User: How can a nanobody grip a helical surface where charged side chains, which are costly to pull out of water, lie among greasy ones? My target is a DUF86 domain-containing protein from Candidatus Berkelbacteria.

Target sequence: MKKNDVIFLEDIIEAVEKIEKFCRGFNSRKFYNNDLIQSAVIRQFEILGEAINHLSSEIKEKHSGINWARAVSFRNILIHGYKEIDYQIVWKTVKTDLPTLKSQVKQILTK

Starting nanobody: DVQLVESGGGLVQPGGSLRLSCAASESIFGVPGMAWYRQGPGEQRELVAVILSKGTKVYADSVKGRFTISRDNAKNMVYLLMSNLRPEDTAVYYCNRVQEGPWGQGTQVTVSS

Backbone model:
């Protein structure tokens, strides 16, 4: 594991944890009606995708059970239709994909 | 060239607690991650806990909820608080960087009824 990979793995975990913090106490309706939280979450998805892009190909190949392409694509969800971001997809990603990604990334650090 | 010296091991009954210490010879400021490892009799060395530079802590499943890693950058110290110890935790414990540098002598932890 390269030195920079450890840094970017922590960045990934931190981004997910910030999204979880921002959404604490929210349901989908509250999320749809809160531009501030939406913007904060979107920013963290950008940071998350950038950190994954900085990971070495070596670590991504070693941990190919993680869907790195899908994780990077969370950022692309935000780019599609910049006028009409699909916040149902964003909310679903926060609730279903991010907890799994966080657990998988933590397991890289312990293996 | 950083030398790491582990201490705080000993003999303890099941259910007991120990606090391990790791003294670094040089500053660990800027090191991305520090970790505790252990090696049981006839076993390979395994990672048990990690603390990263922003304070993220990650634990092996076998020790979650029982062990706590911490660091004191001012003192160049890394700690492992072990509670509810089990015979399976018997091992020599080592600290190191997550990207593994030279190993210290370790500190023996023995949990026996």
């Amino acid at each position: 594991m390269k030195k920079n990979d450890v840094i970017f793995l922590e960045d990934i975990i931190e981004a997910v944890e910030k999204i979880e913090k921002f959404c604490r106490g929210f349901n989908s309706r509250k999320f749809y009606n809160n531009d501030l939280i939406q913007s904060a979450v979107i920013r963290q998805f950008e940071i998350l995708g950038e950190a994954i892009n900085h990971l070495s190909s070596e670590i991504k190949e070693k941990h190919s059970g993680i869907n790195w392409a899908r994780a990077v694509s969370f950022r692309n969800i935000l780019i599609h239709g910049y006028k009409e971001i699909d916040y149902q997809i964003v909310w679903k990603t926060v609730k279903t994909d991010l907890p799994t990604l966080k657990s998988q990334v933590k397991q890289i650090l312990t293996k | 060239d950083v030398q790491l010296v582990e201490s705080g091991g000993g003999l303890v009954q099941p259910g007991g607690s120990l606090r391990l210490s790791c003294a670094a010879s040089e500053s660990i400021f800027g090191v991305p991650g520090m970790a505790w490892y252990r090696q049981g009799p006839g076993e390979q060395r395994e990672l048990v806990a990690v603390i990263l530079s922003k304070g993220t802590k990650v634990y092996a499943d076998s020790v979650k909820g029982r062990f706590t890693i911490s660091r004191d950058n001012a003192k160049n110290m890394v700690y492992l608080l072990m509670s509810n110890l089990r015979p399976e935790d018997t091992a020599v414990y080592y600290c190191n960087r997550v990207q593994e540098g030279p190993w210290g002598q370790g500190t023996q932890v023995t949990v026996s009824s």

Model: It has to cover the nonpolar patches while giving partners to the charges it encloses. The structures and binding effects here all come from computation, not experiment. Numbering is sequential along each chain, with no antibody scheme.

Initially, the binder's CDR2 backbone from Ser53 to Thr56 hydrogen bonds to target Glu10, and binder Lys54 forms salt bridges with target Asp11 and Glu14. Pro32 in CDR1 rests against target Lys3, Val6 and Ile7. Each mutant is compared with the parent sequence, meaning the best design so far.

User: What does Gln99Val in CDR3 do?

Model: It is predicted to weaken binding sharply. Binder Gln99 hydrogen bonds to the backbone of target Met1 and Lys2 and lies against Lys3 and Val6. Valine's side chain cannot make such bonds, but the mutant has no reliable docked structure, so the cause is uncertain.

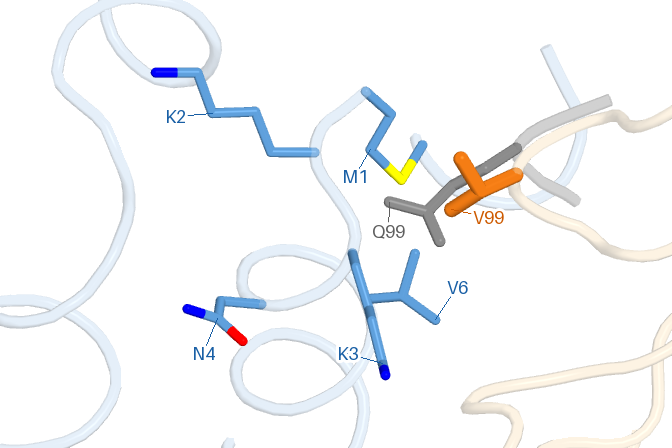
Gln99Val, with the old side chain gray, the new one orange, and target Met1, Lys2, Lys3, Asn4 and Val6 blue. In every panel, a dashed line is a polar contact in that particular model; the text follows the consensus of the predictions, so the two can differ.

User: And Ser53Ala with Tyr59Asn, both in CDR2?

Model: The pair is expected to help, and both swaps enter the parent sequence. Alanine gives up serine's side-chain hydrogen bond to target Glu10 but keeps the backbone one, while binder position 59 only grazes target Thr110 either way. These contacts don't explain the gain, and neither swap can be credited alone.

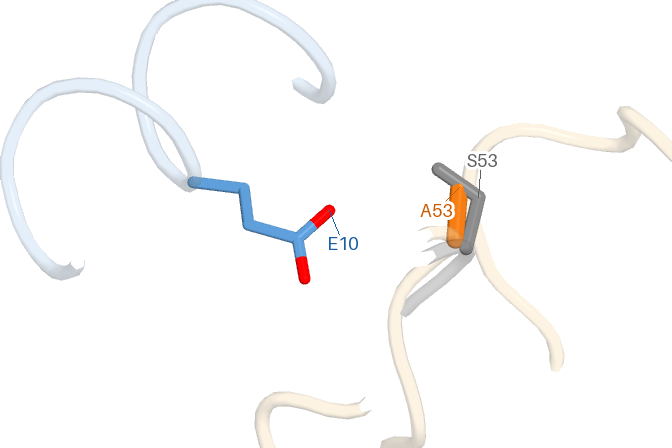
Ser53Ala beside target Glu10.

User: What about Val50Glu and Asn59Ser in CDR2?

Model: Predicted binding is far weaker. Binder Val50 and Asn59 only brush target Leu109 and Thr110, respectively, and the mutant cannot be placed with confidence. A charge near that leucine may be costly, though this pair alone cannot show which swap matters.

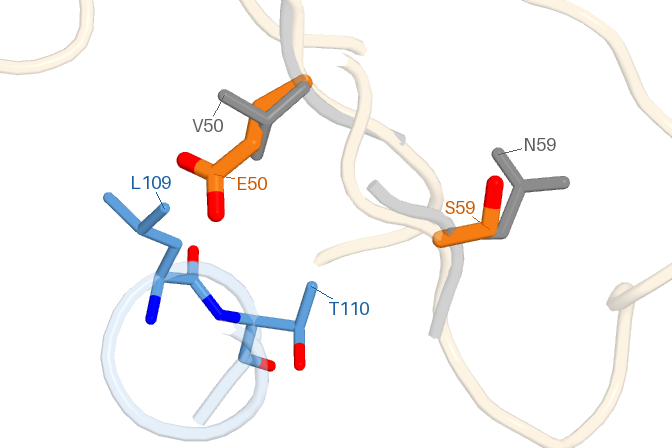
Val50Glu and Asn59Ser overlaid on the parent's pose, with target Leu109 and Thr110.

User: How does Val98Tyr in CDR3 fare?

Model: It is predicted to strengthen binding and is carried forward. Valine hardly reaches target Val6, whereas tyrosine lies against Val6 and Leu109 and hydrogen bonds to the Leu109 backbone. That reach apparently outweighs a cost next door, where binder Gln99 loses its hydrogen bonds to target Met1 and Lys2 and its contact with Lys3.

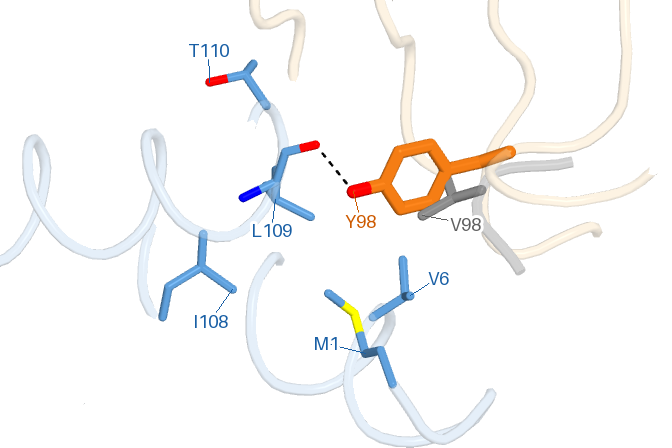
Val98Tyr with target Met1, Val6, Ile108, Leu109 and Thr110.

User: What happens with Val58Leu in CDR2?

Model: This swap is expected to help, so it joins the parent sequence. Leucine keeps valine's contacts with target Lys106 and Thr110 and also reaches Leu109, probably covering the nonpolar patch more fully. Elsewhere, binder Gln99 settles against target Met1.

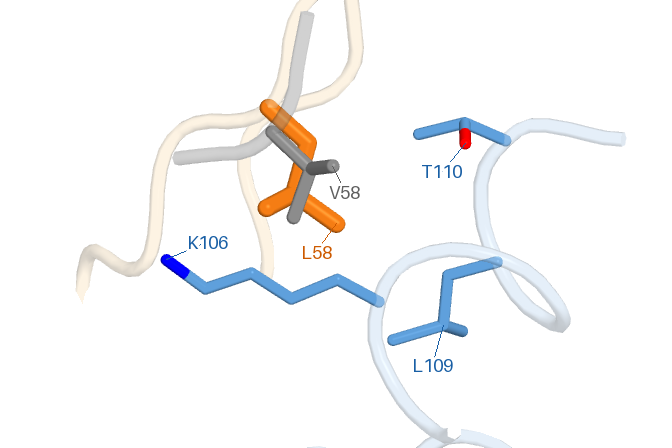
Val58Leu with target Lys106, Leu109 and Thr110.

User: And Gln99Ser in CDR3?

Model: It is expected to hurt. Glutamine's contact with target Met1 goes, serine finds no lasting partner, and a salt bridge that the parent sequence has between binder Glu100 and target Lys3 disappears. Glutamine may help hold this loop against the start of the target chain.

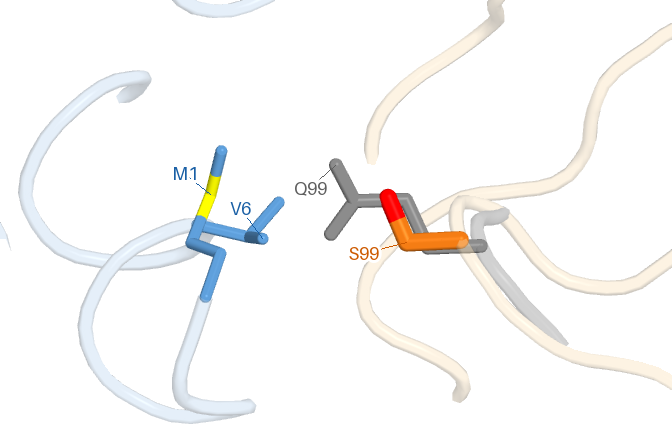
Gln99Ser with target Met1 and Val6.

User: What does Leu52Phe do in CDR2?

Model: The prediction is weaker binding. Phenylalanine retains leucine's contacts with target Glu10 and Leu109 and adds Val6, but binder Gln99 leaves target Met1 and binder Glu100 loses its bridge to target Lys3. The ring may shift the fit enough to disturb CDR3.

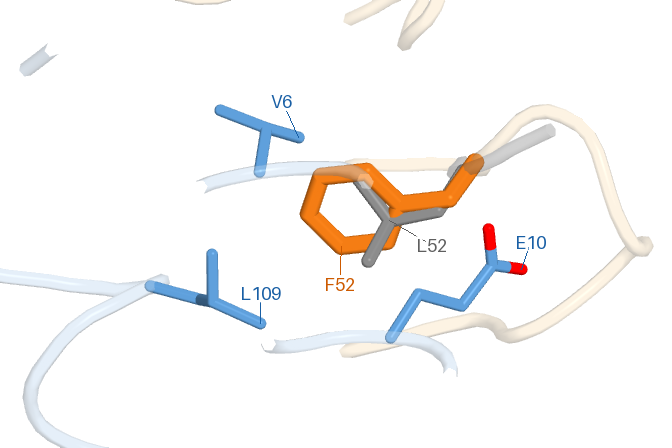
Leu52Phe with target Val6, Glu10 and Leu109.

User: How about Gly55Asp in the same loop?

Model: Predicted binding is about the same, and the parent sequence keeps glycine. Its backbone hydrogen bond to target Glu10 gives way to a glancing contact from aspartate. The contacts don't explain why this is tolerated.

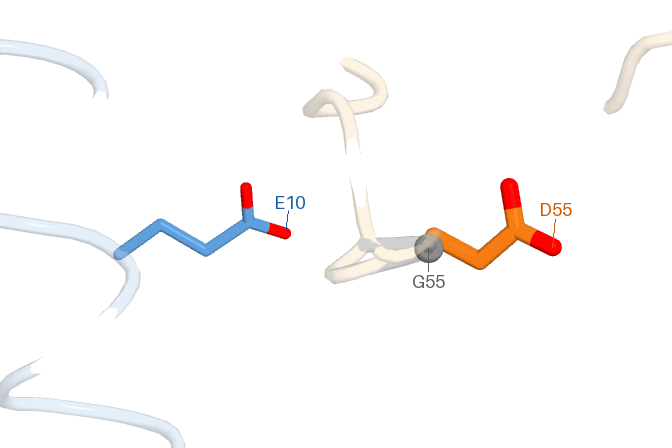
Gly55Asp beside target Glu10.

User: And Leu52Glu?

Model: That is expected to hurt badly. Leucine sits against target Glu10 and Leu109, while the mutant has no dependable binding arrangement. Glutamate would put a negative charge between an acid and a greasy side chain, which probably suits neither.

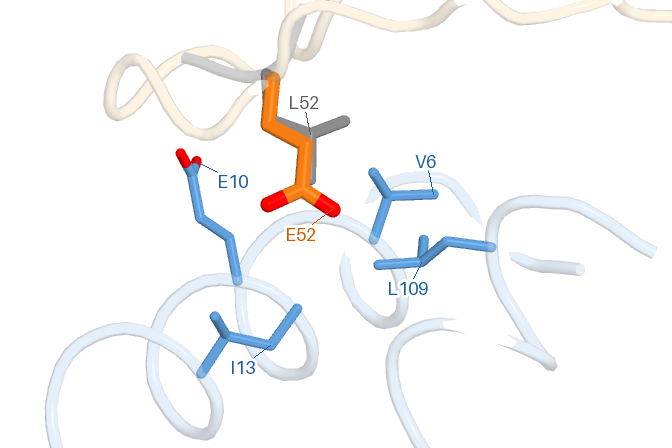
Leu52Glu overlaid on the parent's pose, with target Val6, Glu10, Ile13 and Leu109.

User: What comes of Leu58Trp?

Model: It is predicted to weaken binding greatly. Leucine fits against target Lys106, Leu109 and Thr110, but with tryptophan no convincing complex emerges. Since leucine improves on valine, the space seems to reward some extra reach without accommodating a bulky double ring.

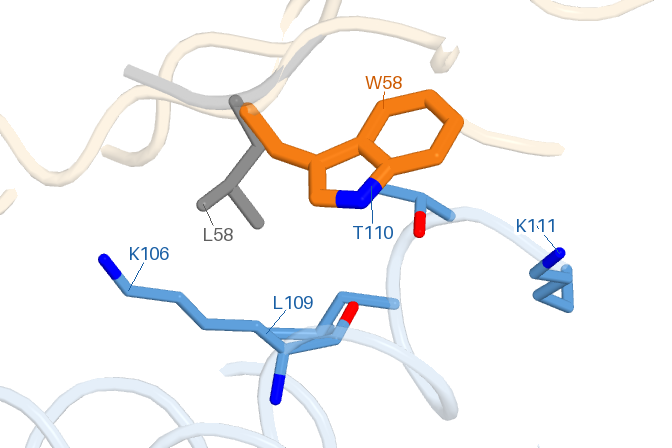
Leu58Trp overlaid on the parent's pose, with target Lys106, Leu109, Thr110 and Lys111.

User: What about Phe29Ala in CDR1?

Model: Binding is expected to stay essentially level. Neither side chain makes sustained contact with the target, which probably explains the indifference. Phenylalanine stays in the parent sequence.

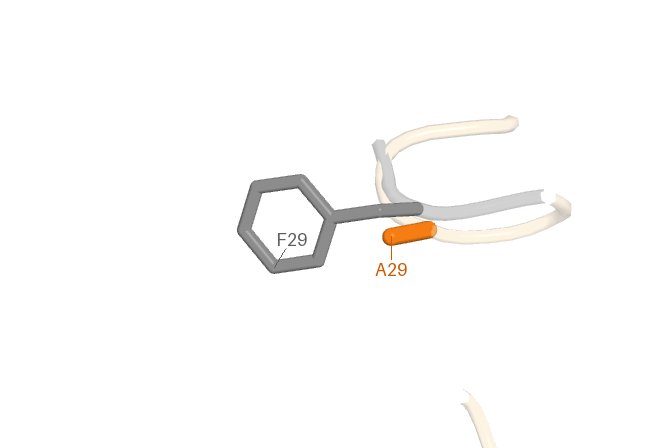
Phe29Ala, with no target residue near enough to draw.

User: And Thr56Asp in CDR2 together with Tyr98Phe in CDR3?

Model: Together they are predicted to weaken binding severely, leaving the binder's placement uncertain. Binder Thr56 hydrogen bonds to target Glu10 through both backbone and side chain, and touches Ile13. Aspartate could repel that glutamate, while phenylalanine lacks the hydroxyl that tyrosine offers the backbone of target Leu109. Either or both could be responsible.

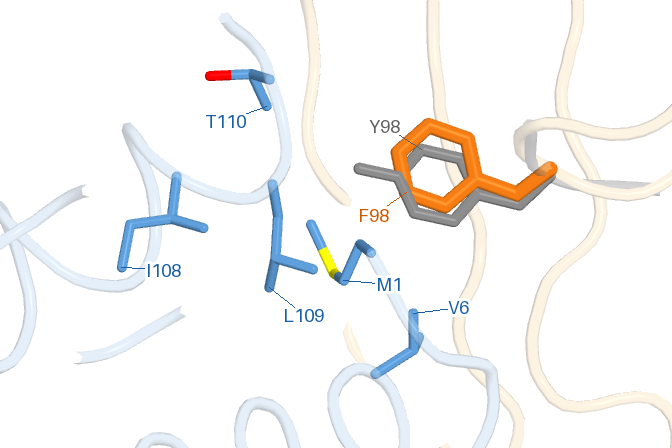
Tyr98Phe overlaid on the parent's pose, with target Met1, Val6, Ile108, Leu109 and Thr110.

User: What does Asn59Ser do by itself?

Model: It makes no appreciable difference to predicted binding, so asparagine remains. Both residues merely skim target Thr110. This points to Val50Glu as the likely problem in the earlier pair, although the parent sequence has changed since then.

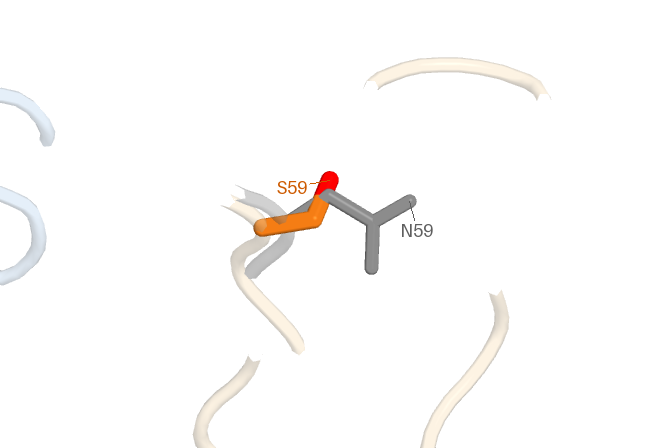
Asn59Ser, with no target residue close enough to show.

User: How do Thr56Asn and Leu58Ile fare together?

Model: They are expected to hurt. Asparagine preserves the hydrogen bonds to target Glu10 but loses Ile13, and isoleucine touches the same target residues as leucine. Binder Leu52 also parts from target Leu109. Poorer nonpolar packing is a plausible cause, though it cannot be assigned to one swap.

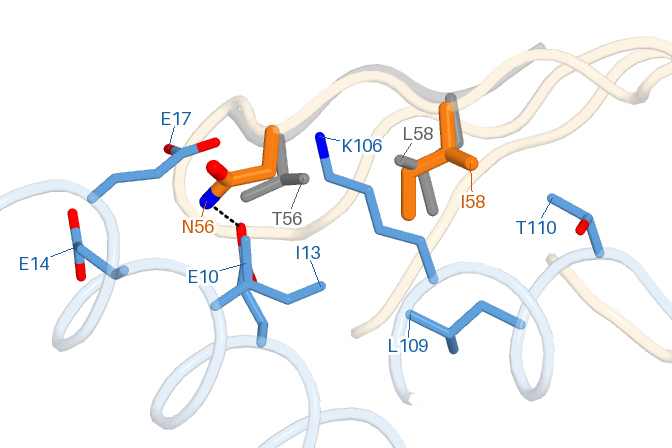
Thr56Asn and Leu58Ile with target Glu10, Ile13, Glu14, Glu17, Lys106, Leu109 and Thr110.

User: And Leu52Ile with Gln99Ile?

Model: Much weaker binding is predicted. Binder Ile52 adds target Val6 to leucine's contacts, and binder Ile99 trades target Met1 for Lys3 and Val6. Binder Val31 and Tyr98 also pick up target Ile7 and Met1, respectively. However, binder Ala53 loses its backbone bond to target Glu10, and binder Glu100 its bridge to target Lys3. The added greasy contact seems unable to replace those polar links.

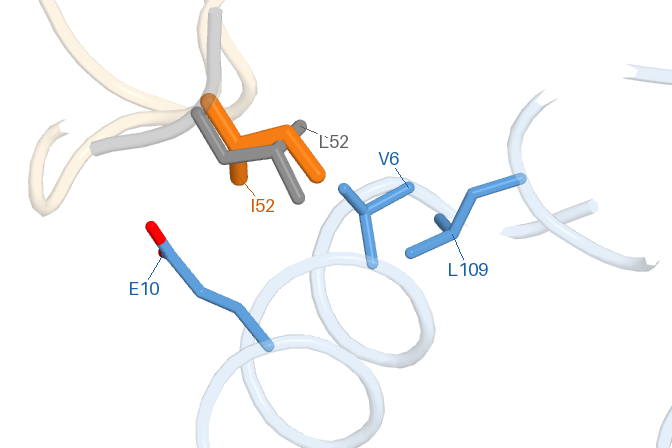
Leu52Ile with target Val6, Glu10 and Leu109.

User: What about Thr56Arg?

Model: It is expected to hurt a great deal. Arginine still touches target Glu10 and Ile13 and forms salt bridges with Glu10 and Glu17. Yet threonine's hydrogen bonds to Glu10 vanish, as do those from the backbone of binder Ala53 and Lys54, and binder Leu52 loses target Leu109. The long side chain probably displaces the loop despite its complementary charge.

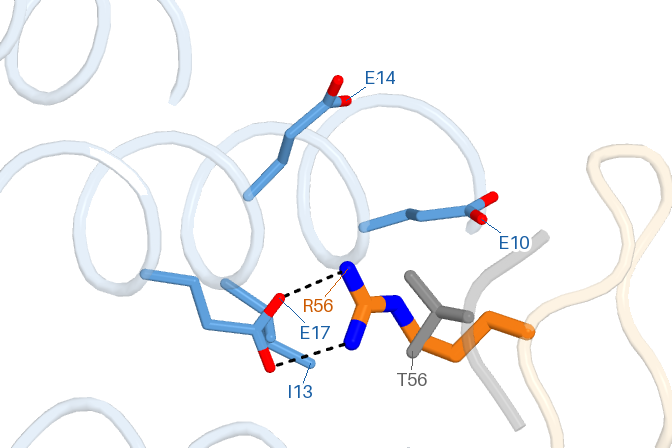
Thr56Arg with target Glu10, Ile13, Glu14 and Glu17.

User: Which design comes out best overall?

Model: The one carrying Ser53Ala, Val58Leu, Tyr59Asn and Val98Tyr. It is predicted to bind far better than the starting nanobody, with moderate confidence in the modelled interface.

Final sequence: DVQLVESGGGLVQPGGSLRLSCAASESIFGVPGMAWYRQGPGEQRELVAVILAKGTKLNADSVKGRFTISRDNAKNMVYLLMSNLRPEDTAVYYCNRYQEGPWGQGTQVTVSS

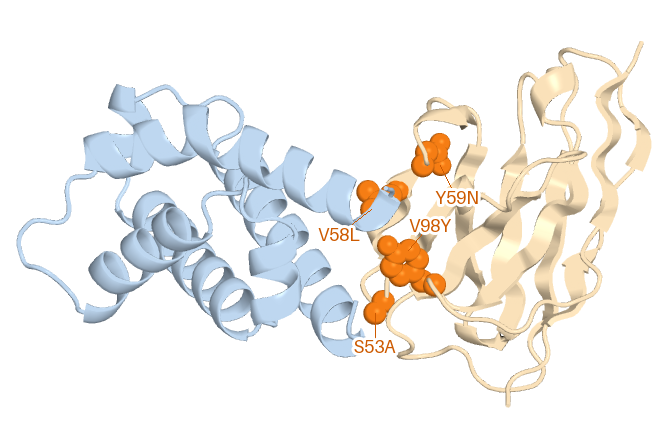
The final complex, with the target pale blue, the binder pale orange, and side chains that differ from the start as orange spheres.

User: So what does this target want from a binder?

Model: The predictions favor a CDR2 backbone that hydrogen bonds to target Glu10, with a compact threonine at binder position 56 supplying both a hydroxyl and contact with target Ile13. Around target Leu109, they favor leucines at binder positions 52 and 58 and a tyrosine at 98 that both packs and hydrogen bonds. Glutamine is preferred at binder position 99. Binder Lys54, Asp61 and Glu100 pair with target Asp11 and Glu14, Lys111, and Lys3, respectively, though no swap tests them directly.

Binder positions 29, 55 and 59 tolerate the single swaps tried. The predictions argue against an acid at 52 and probably at 50, aromatic bulk at 52 or 58, and arginine at 56. Added contacts seem to pay when they cover the nonpolar patch while leaving CDR2 seated on target Glu10 and CDR3 within reach of the target's first residues.